# Fitting a helical minibinder to SsrA-binding protein

This site on SsrA-binding protein posed a mixed chemical problem: aromatic side chains on its strands lay beside loops rich in charged and polar groups. A binder had to cover the greasy surface without stranding those groups away from water or a partner.

Target sequence: MSEKNKQNDIKVIATNRKAYHDYFIEETIEAGIELKGTEVKSVRLGHVNLKDSFARVENGEVFLYNMHISPYEKGNIFNVDPMRDRKLLLHKHEINRLAGYVQQKGYTLIPLKIYIKRGKIKVELAVAKGKKLYDKREAIAKRDAELEIRKKMKEYLR

Starting 77-residue binder: DEERRLARILRGYKNPKQRNAVKAAARIIRFVRHGELPTPQAAYRMIAFKRKQVPDDPQLQAILDRVERMVREAAAQ

Modelled complex:
């Protein structure tokens, strides 16, 4: 039998821990990511941060915003913006499905982690629904609470 | 209107970091206008990063201040 026992050697490089607190996760999908050579080196060293990152479907492609990749010291003579937009690599049917989700109110695309799988850098992308900013029910309740503050809506001020 | 103002300002800059700060401001305005930010913190992170890239440019700092105010006001609604 071959050694195709897939070594489920997934090396997680960075996790977006705040995302689990801010969002309900509806679905996840594995995406590739288009990186420059020096960025690959930085990611493999763990010099990447997913805080407050998100993705959008634009013109049939998916772009990731706010992912910070530190410059690789010896290769950073080229003006690579650490916060540049980066294309995620997905099949067209996957992109179409994501586009369908984000047309619904309150859904967004959030990277949960970046990892190495079989030598390739991958991003786990979540279809996520925000718990606060775009929850119309929460916004309405907050507005009503502010209008009734003078009466004694202390329980709403948590 | 604000996008036209930023387009005029962009034409006046040649430095990539300065130009990128103007472009980021315009993108954030578009994201706010179309409800495309998942949280206000996403915008604050973009703004904070650009502030550090153009520390000695009062015009760009003022632009980033205005955009940050727009994000804060939209989030308070």
């Amino acid at each position: 039998m071959s050694e195709k026992n897939k070594q489920n050697d997934i090396k997680v490089i960075a996790t977006n821990r705040k995302a689990y607190h801010d969002y309900f996760i509806e679905e996840t999908i594995e995406a590739g990511i288009e990186l420059k050579g020096t960025e690959v080196k930085s990611v493999r060293l763990g010099h990447v941060n997913l805080k407050d990152s998100f993705a959008r479907v634009e013109n049939g492609e998916v772009f990731l915003y706010n992912m910070h990749i530190s410059p690789y010291e010896k290769g950073n003579i080229f003006n690579v913006d650490p916060m540049r937009d980066r294309k995620l690599l997905l099949h067209k049917h996957e992109i179409n499905r994501l586009a369908g989700y984000v047309q619904q109110k309150g859904y967004t695309l959030i990277p949960l982690k970046i990892y190495i799988k079989r030598g390739k850098i991958k991003v786990e992308l979540a279809v996520a629904k925000g718990k606060k900013l775009y929850d119309k029910r929460e916004a309405i309740a907050k507005r009503d609470a502010e209008l009734e503050i003078r009466k004694k809506m202390k329980e709403y001020l948590r | 209107d604000e996008e036209r103002r930023l387009a005029r300002i962009l034409r006046g800059y040649k430095n990539p970091k300065q130009r990128n700060a103007v472009k980021a401001a315009a993108r954030i305005i578009r994201f706010v206008r179309h409800g495309e930010l998942p949280t206000p913190q996403a915008a604050y992170r973009m703004i904070a990063f650009k502030r550090k890239q153009v520390p000695d440019d009062p015009q760009l700092q003022a632009i980033l201040d205005r955009v940050e105010r727009m994000v804060r006001e939209a989030a308070a609604q």

All structures and outcomes here were computed, and none was confirmed by experiment.

At the start, binder Phe31 and Pro38 covered the strands around target Phe54, while the binder's third helix ran along the loops. Every mutation was made in the binder, each time on the running best.

## Design 1: leucine in place of Glu36

Glu36, in a binder loop, lay against target Arg56 and formed a salt bridge with it. With leucine there, the modelled interface improved, giving a new running best. The pose shifted, and Leu36 still rested on Arg56. Covering the arginine's hydrocarbon stem may have been worth more than pairing with its charge.

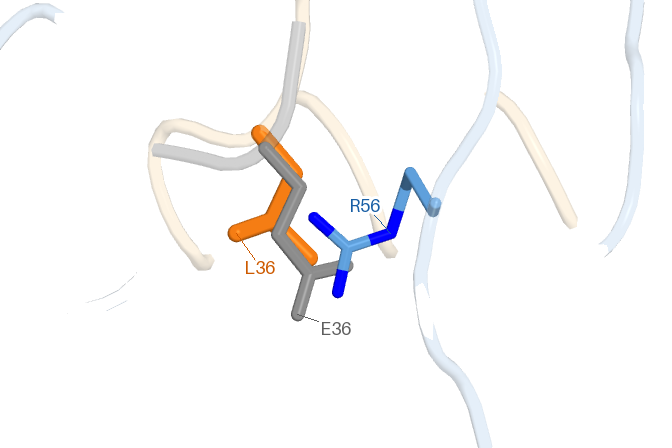
Leucine (orange) in place of Glu36 (gray), beside target Arg56 (blue). The close-ups each come from a single predicted structure, whose polar contacts are dashed; the text goes by what most predictions agree on, which may be fewer bonds.

## Design 2: leucine in place of Phe31, tryptophan in place of Phe49

Phe31 on helix 2 had touched target Phe54, Arg56 and Tyr65, and Phe49 on helix 3 had met target His68, Pro82 and Met83. The modelled interaction got far weaker, and both mutations were dropped. In a different pose, Leu31 met target Phe54, Thr108 and Tyr134, while Trp49 left His68 and hydrogen-bonded to target Asp81. Either change of shape could have upset the fit.

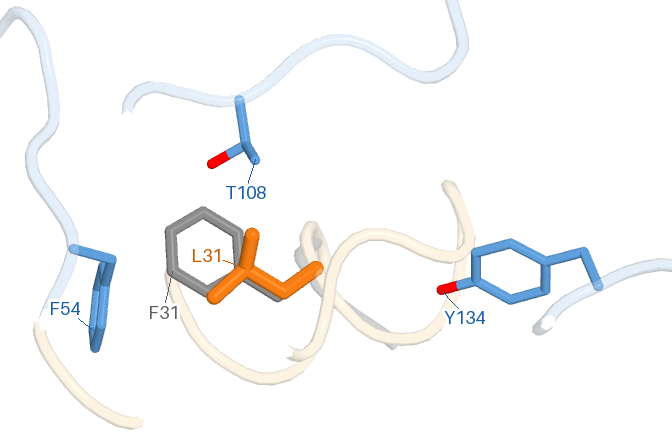
Leucine in place of Phe31 near target Phe54, Thr108 and Tyr134, with the old binder overlaid on the new pose.

## Design 3: methionine in place of Leu36, threonine in place of Ala42, asparagine in place of Met46

Leu36 had contacted target Arg56; on helix 3, Ala42 had met target Phe54 and Asn66, and Met46 target Met83. The modelled interface deteriorated, so the running best stood. Met36 kept its contact, Thr42 added target Asp52, and Asn46 traded Met83 for a hydrogen bond to Asn66. Binder Arg45 also left Met83, so uncovering that methionine was one possible cost.

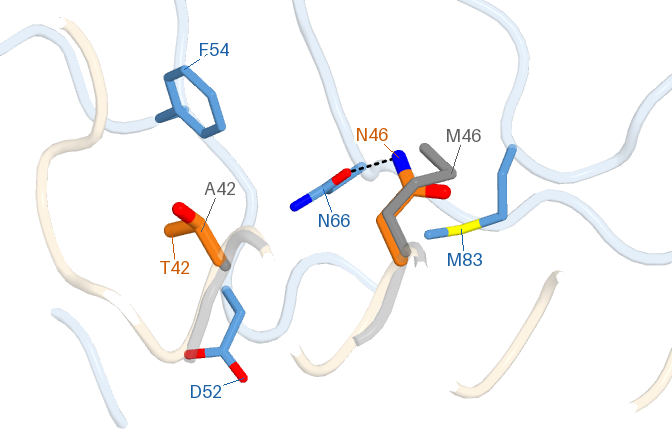
Threonine in place of Ala42 and asparagine in place of Met46, with target Asp52, Phe54, Asn66 and Met83.

## Design 4: methionine in place of Arg27, tyrosine in place of Arg45

Arg27 on helix 2 had leaned on target Tyr65 and paired with Asp85. Arg45 on helix 3 had hydrogen-bonded to the target backbone at Lys51 and Asn66. This design was discarded, its modelled interaction far weaker. The binder could not be placed reliably, so lost arginine bonds were only a plausible explanation.

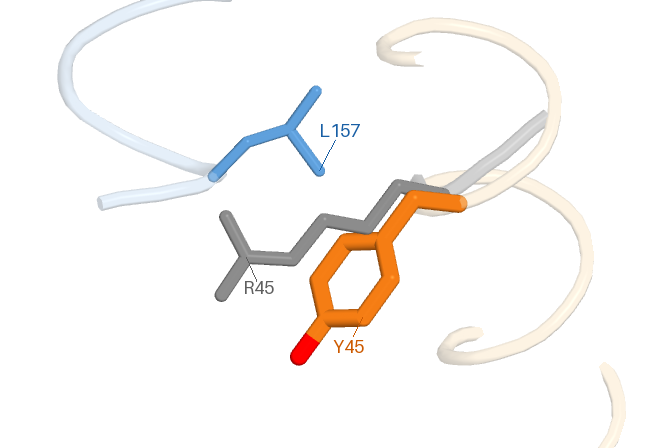
Tyrosine in place of Arg45 near target Leu157, with the old binder overlaid on the new pose.

## Design 5: arginine in place of Leu10, aspartate in place of Asn15

Neither Leu10 on helix 1 nor Asn15 in the following loop had touched the target consistently. The modelled interface improved, and both mutations were carried forward. The pose shifted, but neither new residue found a lasting partner, leaving the gain unexplained.

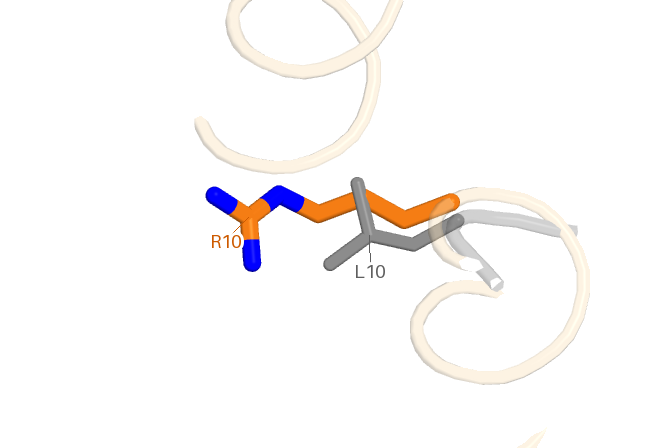
Arginine in place of Leu10, with the old binder overlaid on the new pose and no target residue close enough to draw.

## Design 6: glutamate in place of Leu36, arginine in place of Gln59

Leu36 had rested on target Arg56, while Gln59 on helix 4 had no regular partner. The modelled interaction got weaker, and neither mutation was kept. Arg59 stayed unengaged. Glu36 regained its salt bridge but sat near target Glu58, where repulsion may have offset the attraction.

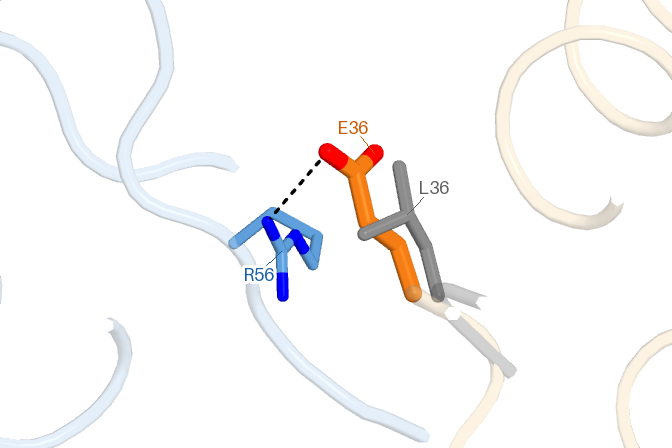
Glutamate in place of Leu36, beside target Arg56.

## Design 7: valine in place of Pro38, serine in place of Arg45, glutamate in place of Arg66

Loop residue Pro38 had covered target Phe54 and Thr108, Arg45 had gripped the target backbone, and Arg66 on helix 4 had touched target Tyr156. The modelled interface deteriorated sharply, leaving the running best unchanged. Val38 kept only Phe54, Ser45 hydrogen-bonded to target Asp52, and Glu66 made no steady contact. Serine was probably too short to replace arginine, though all three mutations could have contributed.

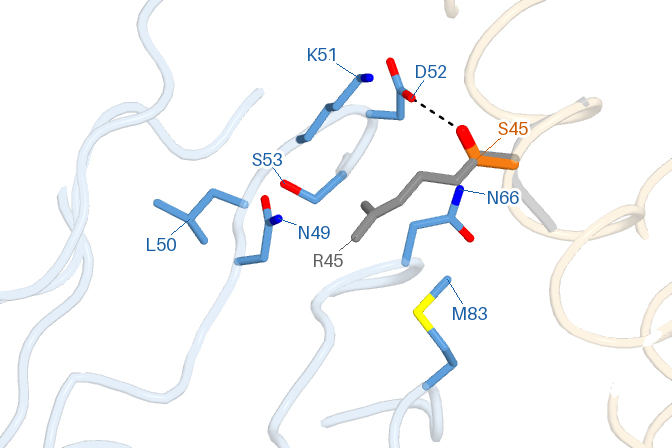
Serine in place of Arg45, among target residues including Lys51, Asp52, Asn66 and Met83.

## Design 8: serine in place of Phe31, arginine in place of Gln41, tyrosine in place of Ala76

Phe31 had covered the target's aromatic patch, while Gln41 on helix 3 and Ala76 on helix 4 had grazed target Asp52 and Arg137, respectively. The modelled interaction got much weaker, and the set was dropped. No trustworthy pose emerged. Losing the phenyl ring was a likely cause, but was not tested alone.

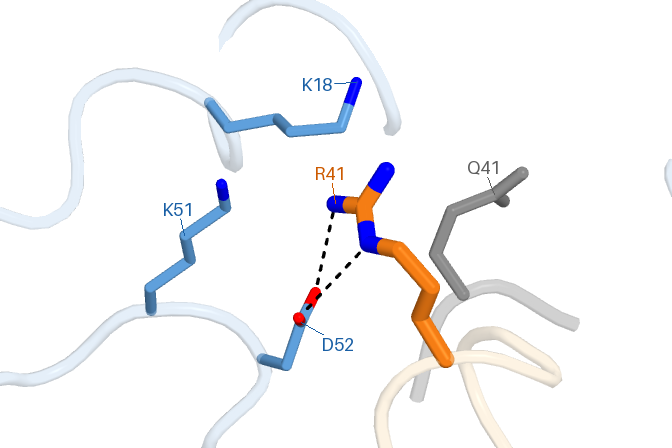
Arginine in place of Gln41, with target Lys18, Lys51 and Asp52.

## Design 9: methionine in place of Leu37

Loop residue Leu37 had only brushed target Phe54. With methionine the modelled interface deteriorated, so leucine stayed. Met37 lay more fully against Phe54, and the shifted pose brought binder Glu2 and Arg5 to target Lys154 and Arg158. These added contacts did not explain the loss.

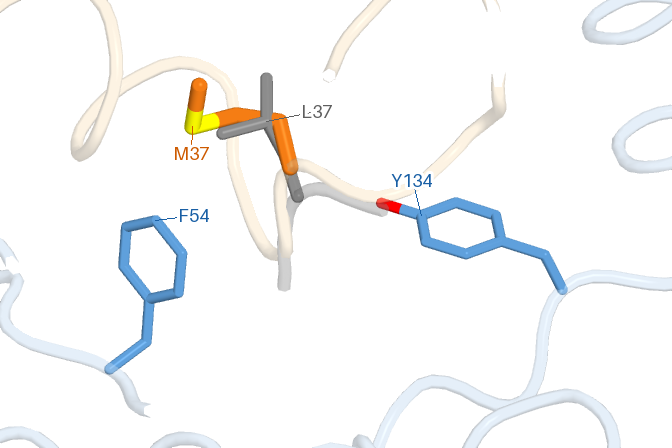
Methionine in place of Leu37, with target Phe54 and Tyr134.

## Design 10: glutamine in place of Met46, alanine in place of Val67

By now Met46 only skimmed target Asn66 and Met83, and Val67 on helix 4 had no stable target contact. The modelled interaction got stronger, and this became the running best. In a shifted pose, Gln46 hydrogen-bonded to Asn66 and lay against Met83. Glutamine seemed to offer both reach and a polar tip, although Ala67, still off the interface, may have helped indirectly.

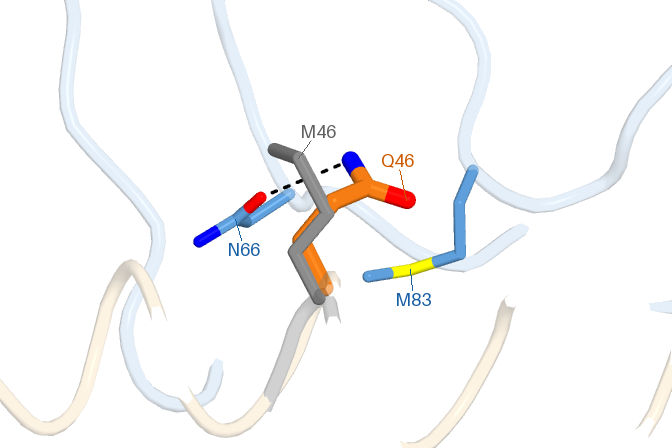
Glutamine in place of Met46, with target Asn66 and Met83.

## Design 11: glutamate in place of Gln41

Gln41 had made glancing contact with target Asp52. The modelled interface was essentially unchanged, and glutamine was retained. Glu41 only grazed target Asp52 and Lys132, probably too loosely for its charge to matter.

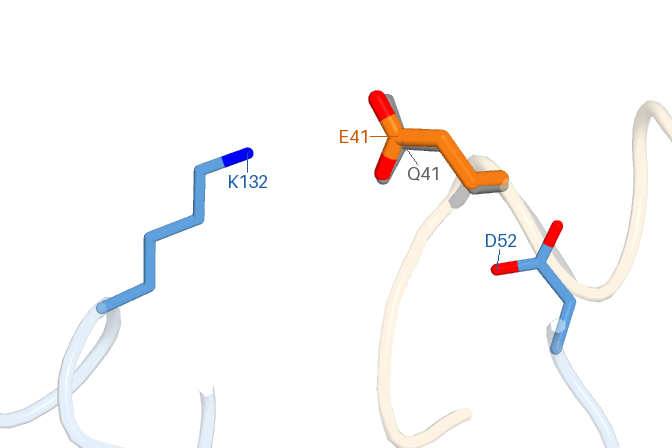
Glutamate in place of Gln41, with target Asp52 and Lys132.

## Design 12: glutamate in place of Leu36, arginine in place of Gln53

Leu36 had covered target Arg56, and Gln53 on helix 3 had brushed target Asp81 and Pro82. Together the mutations made the modelled interaction weaker and were set aside. Arg53 settled against Pro82, while Glu36 again paired with Arg56 close to target Glu58, suggesting the same charge conflict.

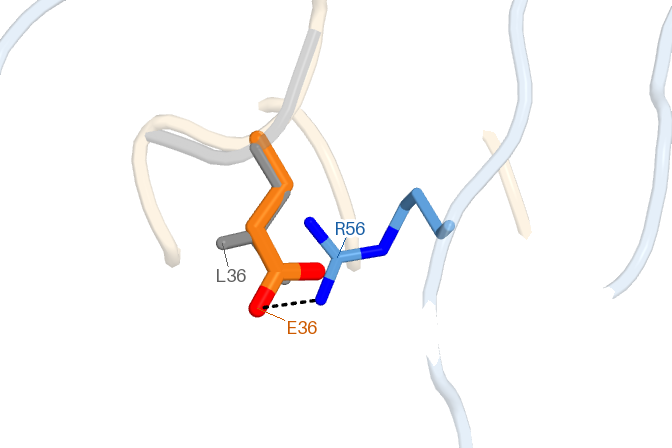
Glutamate in place of Leu36, next to target Arg56.

## Design 13: alanine in place of Arg4, arginine in place of both His34 and Lys50

Lys50 on helix 3 had formed a salt bridge with target Asp81; Arg4 and His34, on helices 1 and 2, had no persistent partners. The modelled interface improved slightly, and all three mutations were kept. Only Arg50 engaged the target, preserving the bridge. Its broad guanidinium group may suit the carboxylate, but its contribution was not isolated.

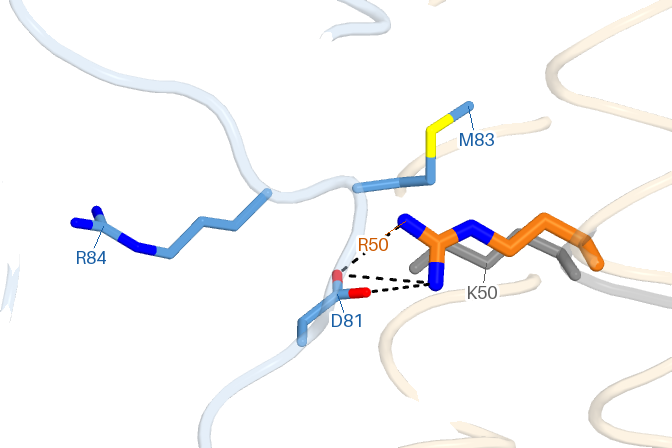
Arginine in place of Lys50, with target Asp81, Met83 and Arg84.

## Design 14: serine in place of Pro38, tryptophan in place of Phe49

Pro38 had sat on target Phe54 and Thr108, and Phe49 against target His68, Pro82 and Met83. A large deterioration of the modelled interface ruled this pair out. Trp49 kept those partners, whereas Ser38 abandoned its own for a hydrogen bond to target Arg56. That suggested a cost from losing proline's nonpolar contacts, although tryptophan had now featured in two large losses.

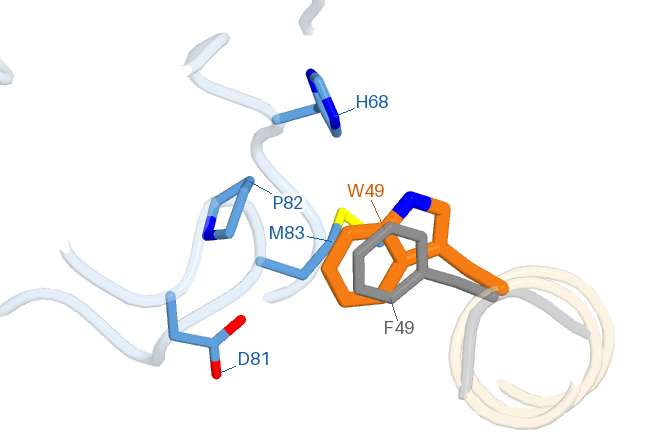
Tryptophan in place of Phe49 near target His68, Asp81, Pro82 and Met83, with the old binder overlaid on the new pose.

## Design 15: threonine in place of Gln46

Gln46 had spanned target Asn66 and Met83. The modelled interaction got slightly weaker, so glutamine remained. Thr46 kept the hydrogen bond to Asn66 but missed Met83, as asparagine had, suggesting that length mattered modestly.

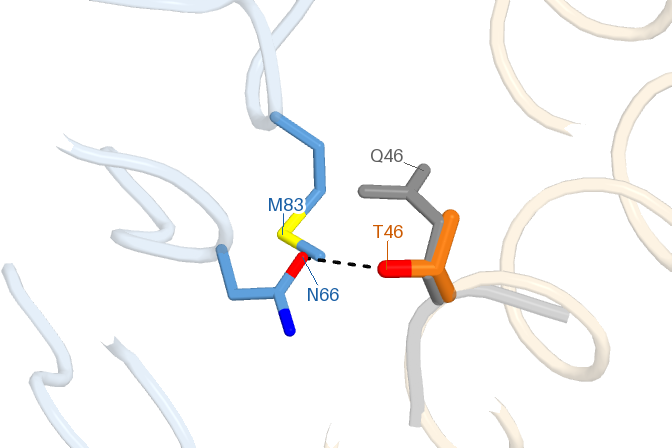
Threonine in place of Gln46, with target Asn66 and Met83.

## Design 16: glutamate in place of Leu36, methionine in place of Gln46

Leu36 had touched target Arg56, and Gln46 target Asn66 and Met83. With both starting residues restored, the modelled interface deteriorated and the running best held. Glu36 again bridged to Arg56 near target Glu58, while Met46 touched Asn66 without a hydrogen bond and lost Met83. Either reversal could have been responsible.

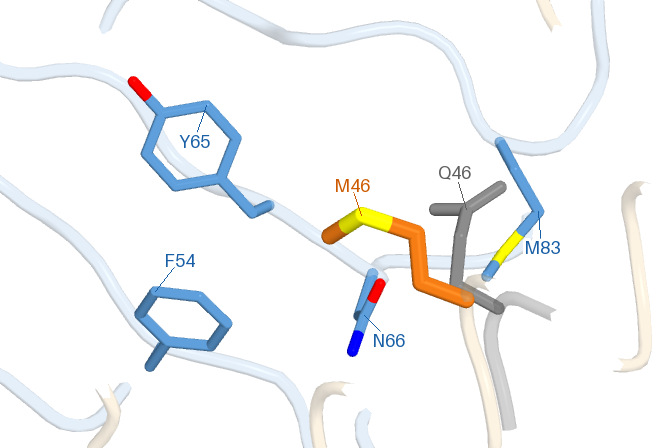
Methionine in place of Gln46, with target Phe54, Tyr65, Asn66 and Met83.

## Design 17: lysine in place of Asn20

Asn20 on helix 2 had hydrogen-bonded to target Asp81. The modelled interaction stayed about the same, and the mutation was not adopted. Lys20 touched Asp81 with neither a hydrogen bond nor a salt bridge, so the original bond probably contributed little.

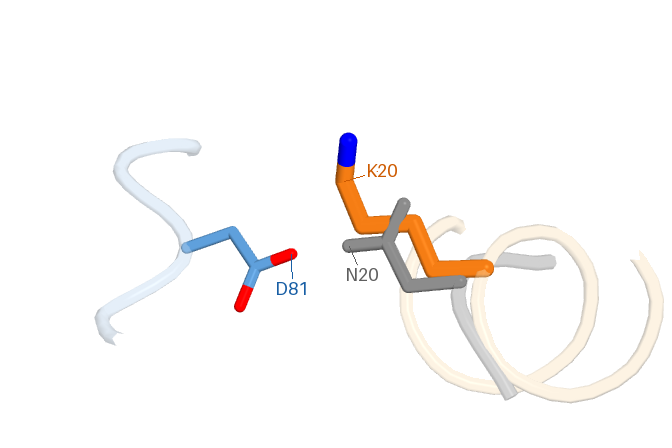
Lysine in place of Asn20, beside target Asp81.

## The overall best and what this target wants

Design 13 was the overall best, with a confidently predicted interface far improved over the start. It carried Ala4, Arg10, Asp15, Arg34, Leu36, Gln46, Arg50 and Ala67.

Final sequence: DEEARLARIRRGYKDPKQRNAVKAAARIIRFVRRGLLPTPQAAYRQIAFRRKQVPDDPQLQAILDRAERMVREAAAQ

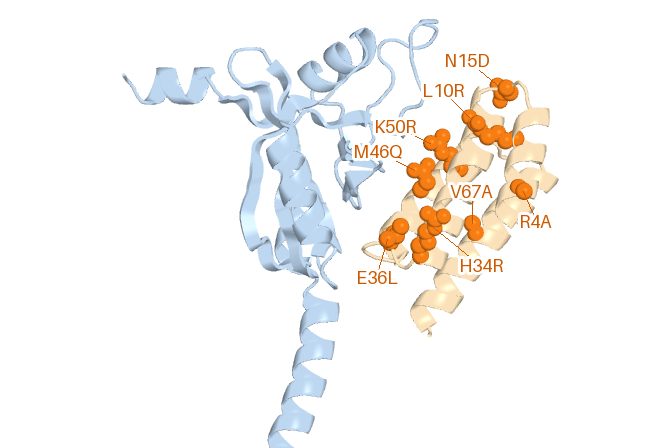
The final complex, with the target pale blue, the binder pale orange and side chains that differ from the start as orange spheres.

The predictions favored nonpolar cover at two patches: binder Phe31 and Pro38 around target Phe54, and binder Phe49 against target His68, Pro82 and Met83. Arginines supplied the polar anchors, with binder Arg27 paired to target Asp85, Arg50 to Asp81, and Arg45 bonded to the backbone of Lys51. Every large loss involved replacing Phe31, Pro38, Arg45 or Phe49, though always alongside other mutations.

Single mutations gave the clearest preferences: leucine over glutamate at binder position 36, beside target Arg56, and, more mildly, glutamine over threonine at 46, where a long polar side chain reached both target Asn66 and Met83. The predictions argued against an acid at binder position 36, methionine at 37 and short side chains at 46, and, less directly, against shrinking Phe31 or Arg45, replacing Pro38 or enlarging Phe49.